# Shaping a nanobody loop against a DUF493 domain

This site on a DUF493 domain-containing protein from Bacteroidota poses a mixed chemical problem: a binder must pair with exposed backbone near the C-terminus, cover nonpolar helical surface and accommodate the charges around both. All structures and outcomes here are computed predictions rather than measurements.

Target sequence: MEDLEALLGRLREKLSEQSWPDVYFFKFIVPTDNEKIGMIYAMFDDSADIQMHESKSNKYTSVSIKTVMIDVESILDIYRKASKIEGIISL

Starting nanobody: QVQLVESGGGLVQPGGSLRLSCAASGFTFSDYGLSWVRQAPGEGFEWVSSISTGGTTDDGDSAKGRFTTSRDDAKNTLYLQMSNLQPEDTGVYYCATDTRAGNLIFIDSWGQGTQVTVSS

In silico complex, binder last:
Amino acid sequence: MEDLEALLGRLREKLSEQSWPDVYFFKFIVPTDNEKIGMIYAMFDDSADIQMHESKSNKYTSVSIKTVMIDVESILDIYRKASKIEGIISL
Amino acid sequence: QVQLVESGGGLVQPGGSLRLSCAASGFTFSDYGLSWVRQAPGEGFEWVSSISTGGTTDDGDSAKGRFTTSRDDAKNTLYLQMSNLQPEDTGVYYCATDTRAGNLIFIDSWGQGTQVTVSS
């Protein structure tokens, strides 16, 4: 298991190769659970375009978020918040 | 460059079996956890299973008792042995590298997928 800040450090290096602000796409998969879905919504403001699709089994929900991110650190903060959600997968 | 290529999909009848393979290149395979994820047409993604660098598997509810995930680090290959397949297992199956940090499973790279169709 890798330390979260080490993972985010590598992501910071990759994201710093492009200019910000820009549109960023987050995609998460969570177990279908109103609390977990609410936690994802709470991470974004009203300007974000959020689309959700349940898996065929209805056991998982894919959440796609298209939003403008002002800088790399704001993107990393989203992943820090996501890491508090049990069972979350980031694509 | 990182590449993941899934194969072994196809058309099977209900109750049938398939073995999916994922050939990996461009990275040190043994350093990464791996996952299978699937998507039925018009539906969201579903996590199927994961396997750690140490070979420990973690199965989603749909996989328990029917699917076996394994890795062969010498061949840089991830496998999914599927048995007792049902129509609801139909979809595109993707293999992916993952990094685990806290609760977050981060999918670093994934392939184009292989189609599995279960129909009589």
């Amino acid at each position: 298991m890798e330390d979260l800040e080490a993972l985010l450090g590598r992501l910071r290096e990759k994201l710093s190769e492009q200019s910000w602000p820009d549109v960023y796409f987050f995609k998460f998969i969570v177990p279908t659970d109103n609390e977990k879905i609410g936690m994802i919504y709470a991470m974004f403001d009203d300007s974000a375009d959020i689309q959700m699709h349940e898996s065929k089994s209805n056991k998982y929900t894919s959440v796609s978020i298209k939003t403008v991110m002002i800088d790399v650190e704001s993107i990393l903060d989203i992943y820090r918040k996501a890491s508090k959600i049990e069972g979350i997968i980031s694509l | 460059q990182v590449q993941l290529v899934e194969s072994g999909g196809g058309l099977v009848q209900p109750g049938g079996s398939l073995r999916l393979s994922c050939a990996a290149s461009g990275f040190t395979f043994s350093d990464y956890g791996l996952s299978w994820v699937r998507q039925a047409p018009g539906e969201g993604f579903e996590w199927v299973s994961s396997i750690s660098t140490g070979g420990t598997t973690d199965d989603g509810d749909s996989a328990k008792g029917r699917f076996t995930t394994s890795r062969d680090d010498a061949k840089n290959t991830l496998y999914l042995q599927m048995s007792n397949l049902q129509p609801e297992d139909t979809g595109v199956y993707y293999c992916a590298t993952d990094t685990r940090a806290g609760n977050l499973i981060f999918i670093d790279s994934w392939g184009q997928g292989t189609q599995v169709t279960v129909s009589s």

Numbering is sequential along each chain, not by an antibody scheme. The binder's third complementarity-determining loop, CDR3, runs along target residues 88–91 and reaches the neighboring helices, while framework residues form a second patch. Every replacement lies in CDR3, and each design is built on and compared with the incumbent, the best design so far.

## R100I and A101L

Binder Arg100 shares a backbone hydrogen bond with target Glu2, and Ala101 rests against target Leu4. If the binder undergoes both replacements, the complex is predicted to form far less readily. No reliable pose emerges; lost charge or added bulk could be responsible.

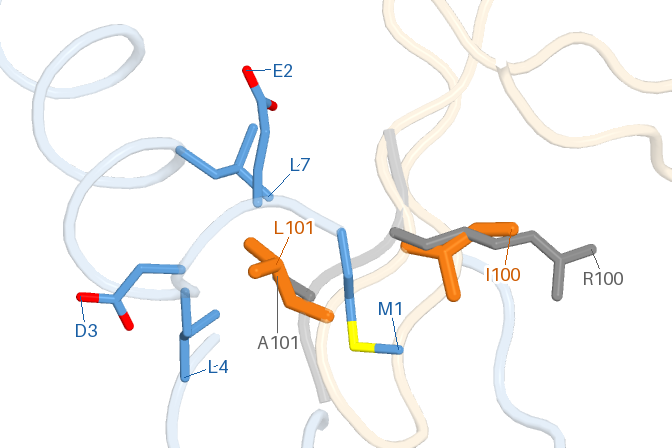
R100I and A101L, with old side chains gray, new ones orange, and target Met1, Glu2, Asp3, Leu4 and Leu7 blue. The close-ups each come from a single predicted structure, whose polar contacts are dashed; some don't hold up in repeat predictions, and the text doesn't count them.

## I107S

Binder Ile107 touches target Ile89, Ser90 and Leu91 and pairs with the Ser90 backbone. The I107S variant should bind about as well as the incumbent, and is not retained. Serine keeps the backbone bond and Leu91 contact. Binder Asp108 gains a salt bridge to target Lys14 and binder Trp110 reaches Leu91, perhaps offsetting the lost packing.

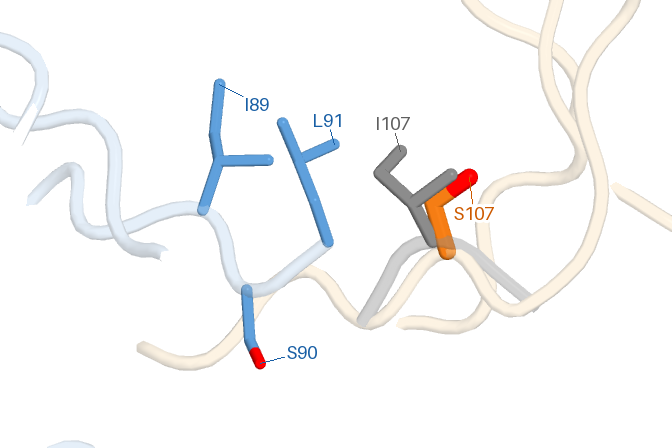
I107S beside target Ile89, Ser90 and Leu91.

## R100K

Binder Arg100 holds target Glu2 through its backbone. Introducing R100K leaves predicted affinity essentially unchanged, and the incumbent stays. The bond persists and binder Trp110 gains contact with target Leu91, suggesting that another long, positive side chain can serve here.

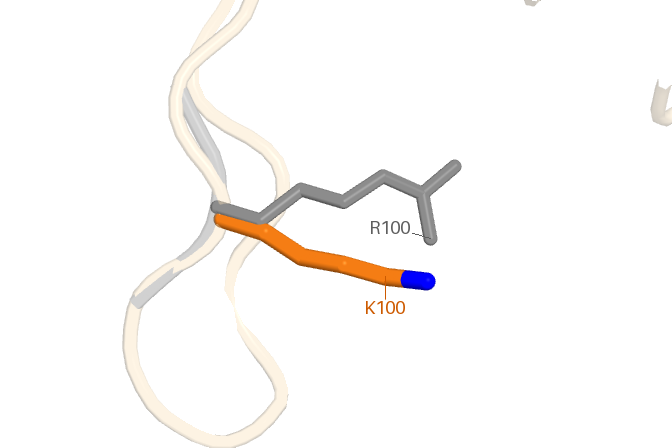
R100K, with no target residue close enough to be drawn.

## G102R and I107L

Binder Gly102 only grazes target Met1 and Glu2, while Ile107 lies along target residues 89–91. With G102R and I107L, modelled binding improves, making this design the incumbent.

Arg102 meets target Leu4, and Leu107 keeps the backbone bond to Ser90 and the packing against Ile89 and Leu91. Binder Trp110 gains target Leu91, while Thr99 leaves target Glu2. Arginine's aliphatic stem may help cover the helix, but neither replacement is tested alone.

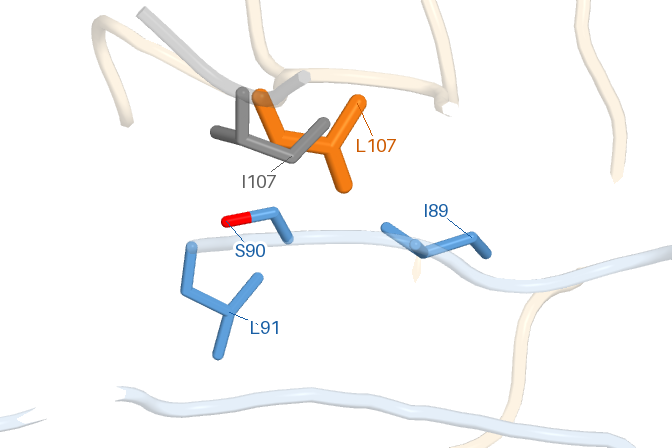
I107L beside target Ile89, Ser90 and Leu91.

## I105L

Binder Ile105 pairs with the backbone of target Ile88 and Ser90 and leans on Ile89. The prediction for I105L is that binding is up, and the replacement is carried forward.

Leucine makes the same contacts, while binder Leu104 gains target Ile88 and Thr99 regains target Glu2. Moving the side-chain branch away from the backbone may let the loop settle more closely.

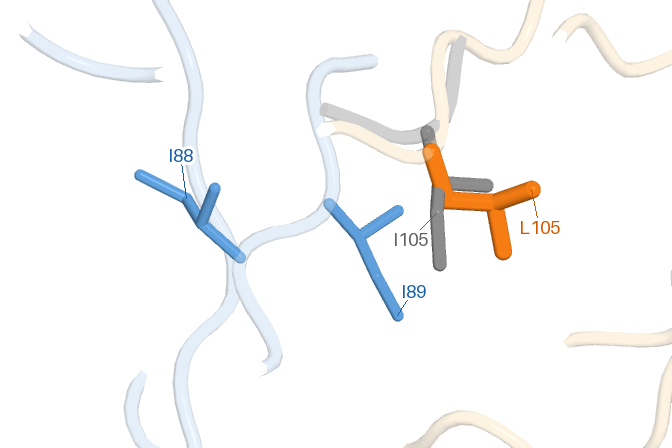
I105L beside target Ile88 and Ile89.

## R100I and R102H

Binder Arg100 now touches target Met1 besides bonding to Glu2, and Arg102 spans target Leu4 and Ser83. With both replaced, the complex is expected to form far less readily.

Ile100 preserves the old contacts, but His102 loses Leu4. Binder Asn103 loses its backbone pairing with Ser83, although Ala101 gains target Leu7. Removing two positive charges near the target's acidic N-terminus may also be costly.

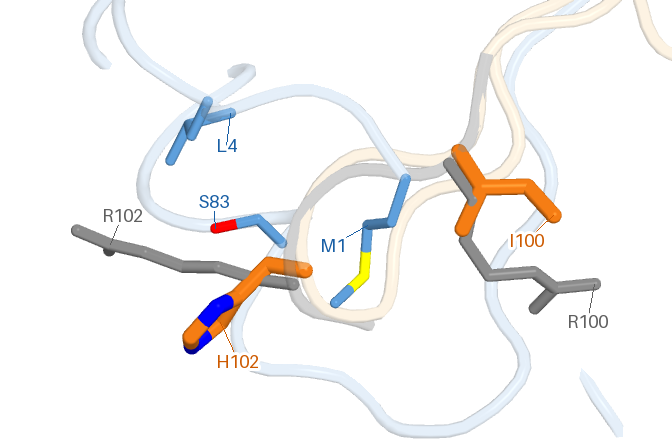
R100I and R102H with target Met1, Leu4 and Ser83.

## R102G and L105Q

Binder Arg102 contacts target Leu4 and Ser83, and Leu105 covers target Ile89. The R102G, L105Q variant should bind less tightly than the incumbent.

Glycine gives up both helix contacts. Gln105 keeps the backbone bonds and Ile89 contact, but binder Leu104 loses target Ile88. Poorer nonpolar coverage, from either replacement, is a plausible cause.

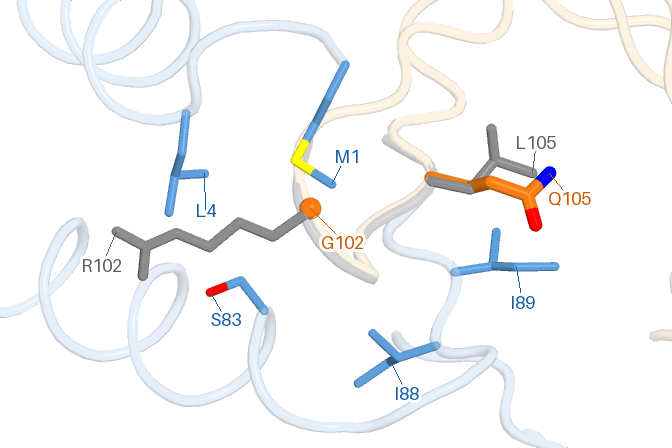
R102G and L105Q with target Met1, Leu4, Ser83, Ile88 and Ile89.

## R102I and F106T

Binder Arg102 lies against target Leu4 and Ser83, and Phe106 sits among target Leu7, Tyr79 and Ser90. Introducing R102I and F106T sharply decreases predicted affinity. The binder cannot be placed with confidence. Small, polar threonine probably cannot fill the ring's space, though Ile102 may contribute.

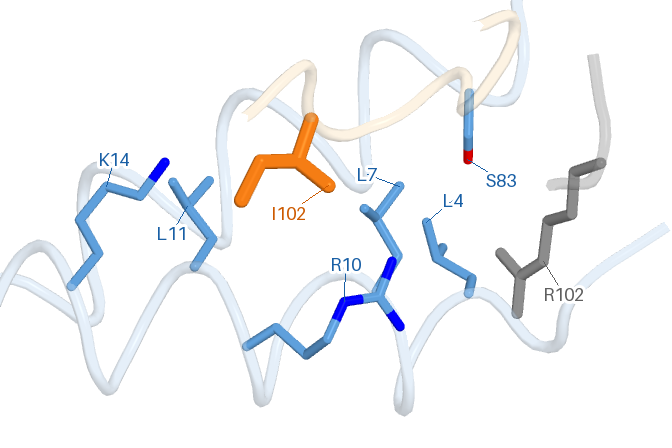
R102I, overlaid on the incumbent's pose, with target Leu4, Leu7, Arg10, Leu11, Lys14 and Ser83.

## L104F

Binder Leu104 nestles against target Ser83 and Ile88. With L104F, modelled binding deteriorates greatly.

The ring additionally reaches target Leu4, Ala82 and Ser90. However, binder Arg102 loses Leu4, and Asn103 loses target Ile85 and its backbone pairing with Ser83. The rigid ring appears to win its contacts by displacing its neighbors.

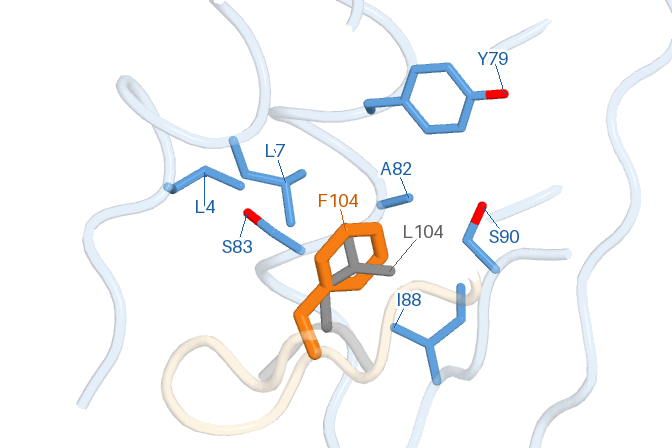
L104F among target Leu4, Leu7, Tyr79, Ala82, Ser83, Ile88 and Ser90.

## T99A

Binder Thr99 touches target Glu2 and Leu7. For T99A, predicted binding is flat, and threonine stays. Alanine only brushes these residues and target Arg10, which suggests that the packing here contributes little.

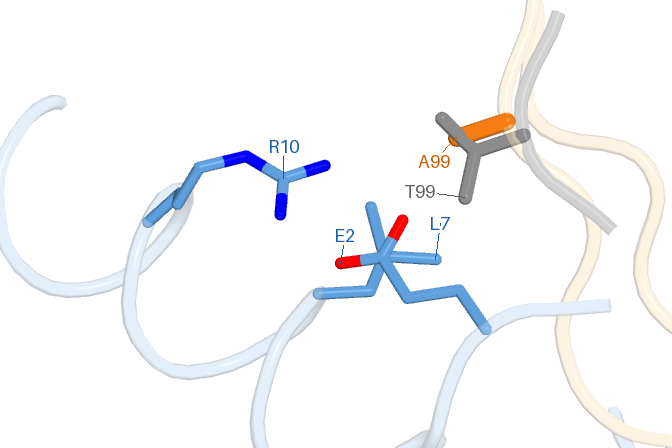
T99A near target Glu2, Leu7 and Arg10.

## N103M and F106L

Binder Asn103 hydrogen-bonds to the backbone of target Ser83 through both its main chain and side chain, and touches Ile85 and Glu86. Binder Phe106 contacts target Leu7, Tyr79 and Ser90. After both replacements, the complex should form far less readily. No dependable pose shows why, but losing the amide, the aromatic ring or both could explain it.

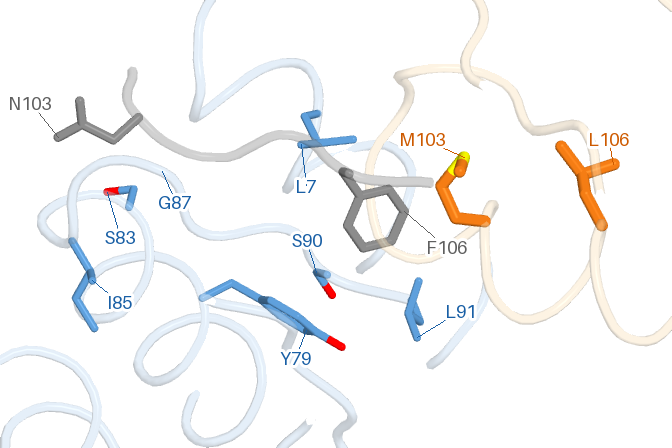
N103M and F106L, overlaid on the incumbent's pose, with target residues including Leu7, Tyr79, Ser83 and Ile85.

## A101R and L104Y

Binder Ala101 touches target Leu4, and Leu104 touches target Ser83 and Ile88. The A101R, L104Y variant should bind far less tightly than the incumbent. Its placement is uncertain. Tyrosine may crowd the loop as phenylalanine seems to, although Arg101 cannot be excluded as a cause.

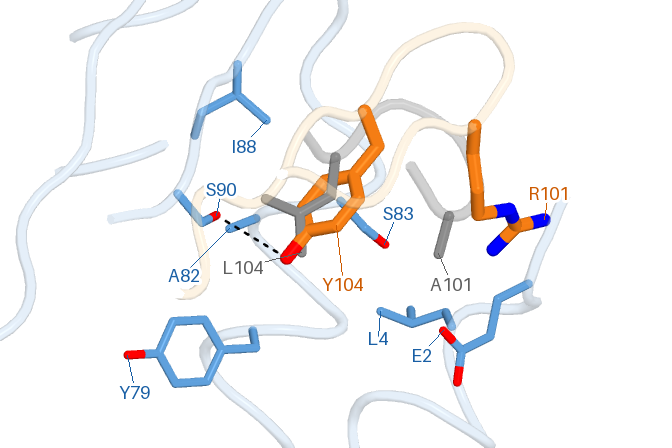
A101R and L104Y with target residues including Glu2, Leu4, Tyr79, Ser83 and Ile88.

## F106M

Binder Phe106 bridges target Leu7, Tyr79 and Ser90. Introducing F106M alone greatly decreases predicted affinity and leaves no well-defined pose. Since methionine is also nonpolar, the site probably needs the ring's flat, rigid shape.

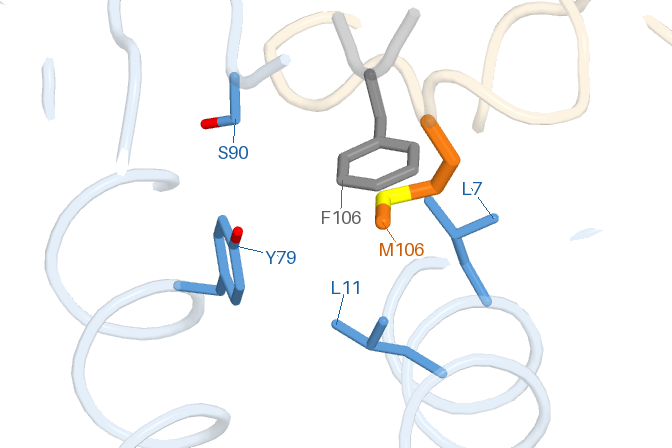
F106M among target Leu7, Leu11, Tyr79 and Ser90.

## R100L and L105T

Binder Arg100 engages target Met1 and Glu2, while Leu105 runs along target residues 88–90. With R100L and L105T, computed binding deteriorates severely, and no convincing complex is found. Either the lost charge or threonine's short, polar, β-branched side chain might be responsible.

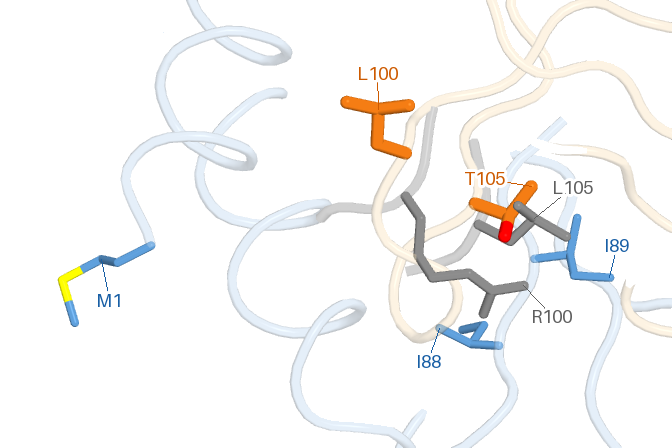
R100L and L105T with target Met1, Ile88 and Ile89.

## L104M and D108E

Binder Leu104 contacts target Ser83 and Ile88, and Asp108 forms a salt bridge with target Lys14. For L104M with D108E, predicted binding is up, and this design becomes the incumbent.

Met104 adds target Tyr79 and Ser90, while Glu108 moves the salt bridge to target Arg10. Binder Asn103 gains packing and a hydrogen bond with target Lys84, although framework residues Ala40, Glu43 and Gly44 lose their hold on target Lys56 and Glu54. Flexible methionine may fit where a ring does not, and glutamate offers longer reach, but their contributions are not separated.

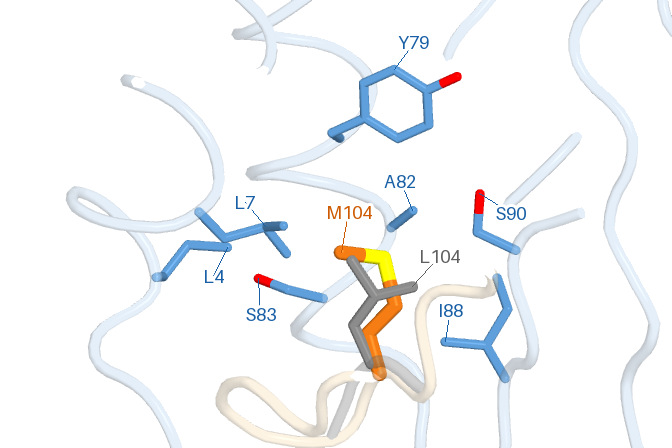
L104M among target Leu4, Leu7, Tyr79, Ala82, Ser83, Ile88 and Ser90.

## E108P

Binder Glu108 pairs with target Arg10. If it becomes proline, the complex is predicted to form far less readily. Pro108 makes no stable target contact, and binder Thr99 loses target Glu2. Beyond removing the salt bridge, proline may constrain the loop unfavorably.

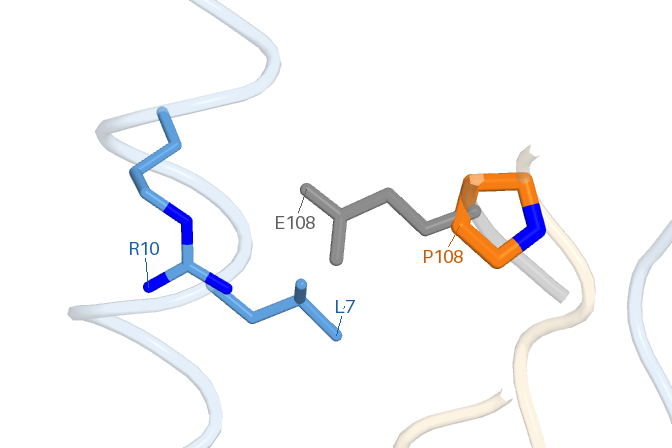
E108P near target Leu7 and Arg10.

## R100W and L107Q

Binder Arg100 contacts target Met1 and Glu2, and Leu107 bonds to target Ser90 and touches Leu91. The R100W, L107Q variant should bind much less tightly than the incumbent. No reliable pose results. The earlier tolerance of serine at 107 points tentatively to Trp100, though that was in a different background.

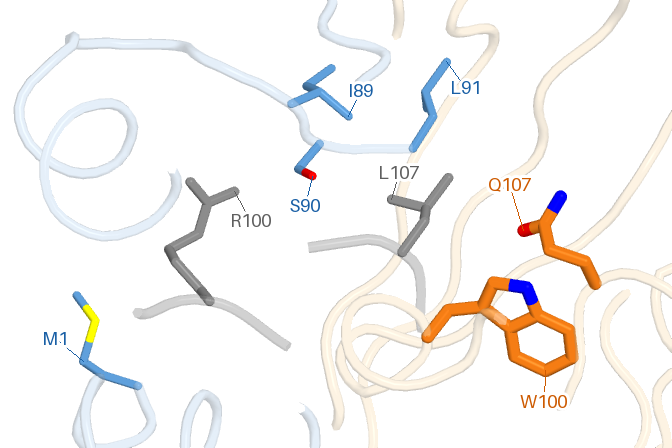
R100W and L107Q, overlaid on the incumbent's pose, with target Met1, Ile89, Ser90 and Leu91.

## N103Y and L105W

Binder Asn103 bonds to the backbone of target Ser83 and Lys84 at a helix end, and Leu105 covers target Ile89. Introducing N103Y and L105W decreases predicted affinity.

Both positions keep their backbone pairing and packing, but the amide's hydrogen bonds disappear. Binder Arg100 loses target Met1, while binder Thr99 and Leu107 gain target Leu7 and Ile89, respectively. Lost helix capping is a plausible cause, though tryptophan's bulk may matter too.

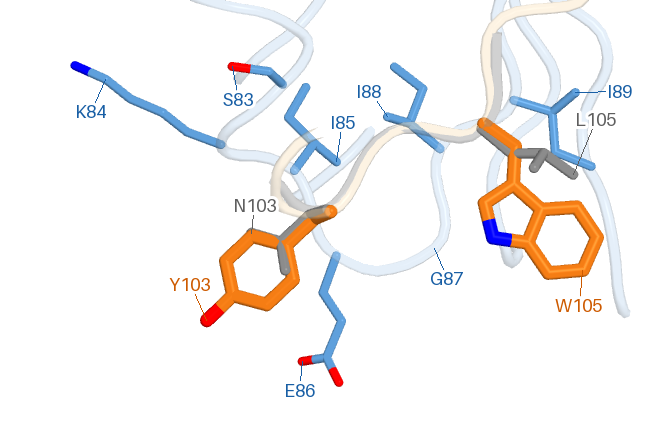
N103Y and L105W along target Ser83 through Ile89.

## What the target asks of a binder

The best design carries G102R, L104M, I105L, I107L and D108E. It is predicted to bind far better than the starting nanobody, with a confidently modelled interface.

Final sequence: QVQLVESGGGLVQPGGSLRLSCAASGFTFSDYGLSWVRQAPGEGFEWVSSISTGGTTDDGDSAKGRFTTSRDDAKNTLYLQMSNLQPEDTGVYYCATDTRARNMLFLESWGQGTQVTVSS

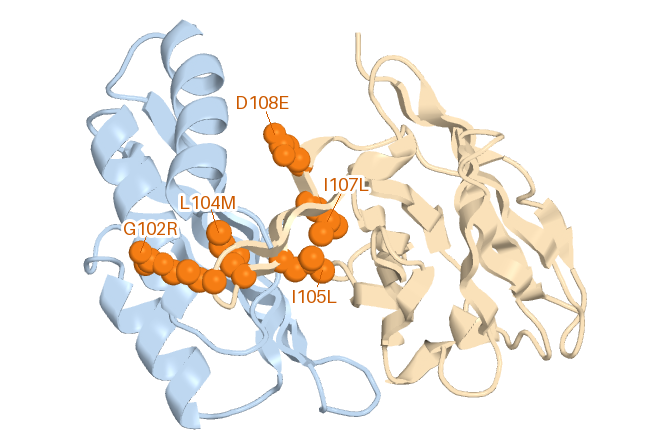
The final complex, with the target pale blue, the binder pale orange and side chains that differ from the start as orange spheres.

The predictions favor a CDR3 whose positions 105 and 107 pair with the backbone of target Ile88 and Ser90, supported by framework Phe45, Trp47 and Trp110. Within the binder's loop, they favor leucine at 105, phenylalanine at 106 and a flexible, nonaromatic hydrophobe at 104. Mostly from paired replacements, they also point to asparagine at 103 for the helix end, a positive side chain at 100, arginine at 102, and an acid at 108 facing target Arg10 or Lys14. Binder positions 99 and 107 appear more forgiving.

The predictions argue against an aromatic ring at 104, removal of the ring at 106 and proline at 108. Hydrophobic replacements at 100 are also suspect, although none is tested alone. Added contacts at one position are unlikely to help if they cost the loop its neighboring hydrogen bonds.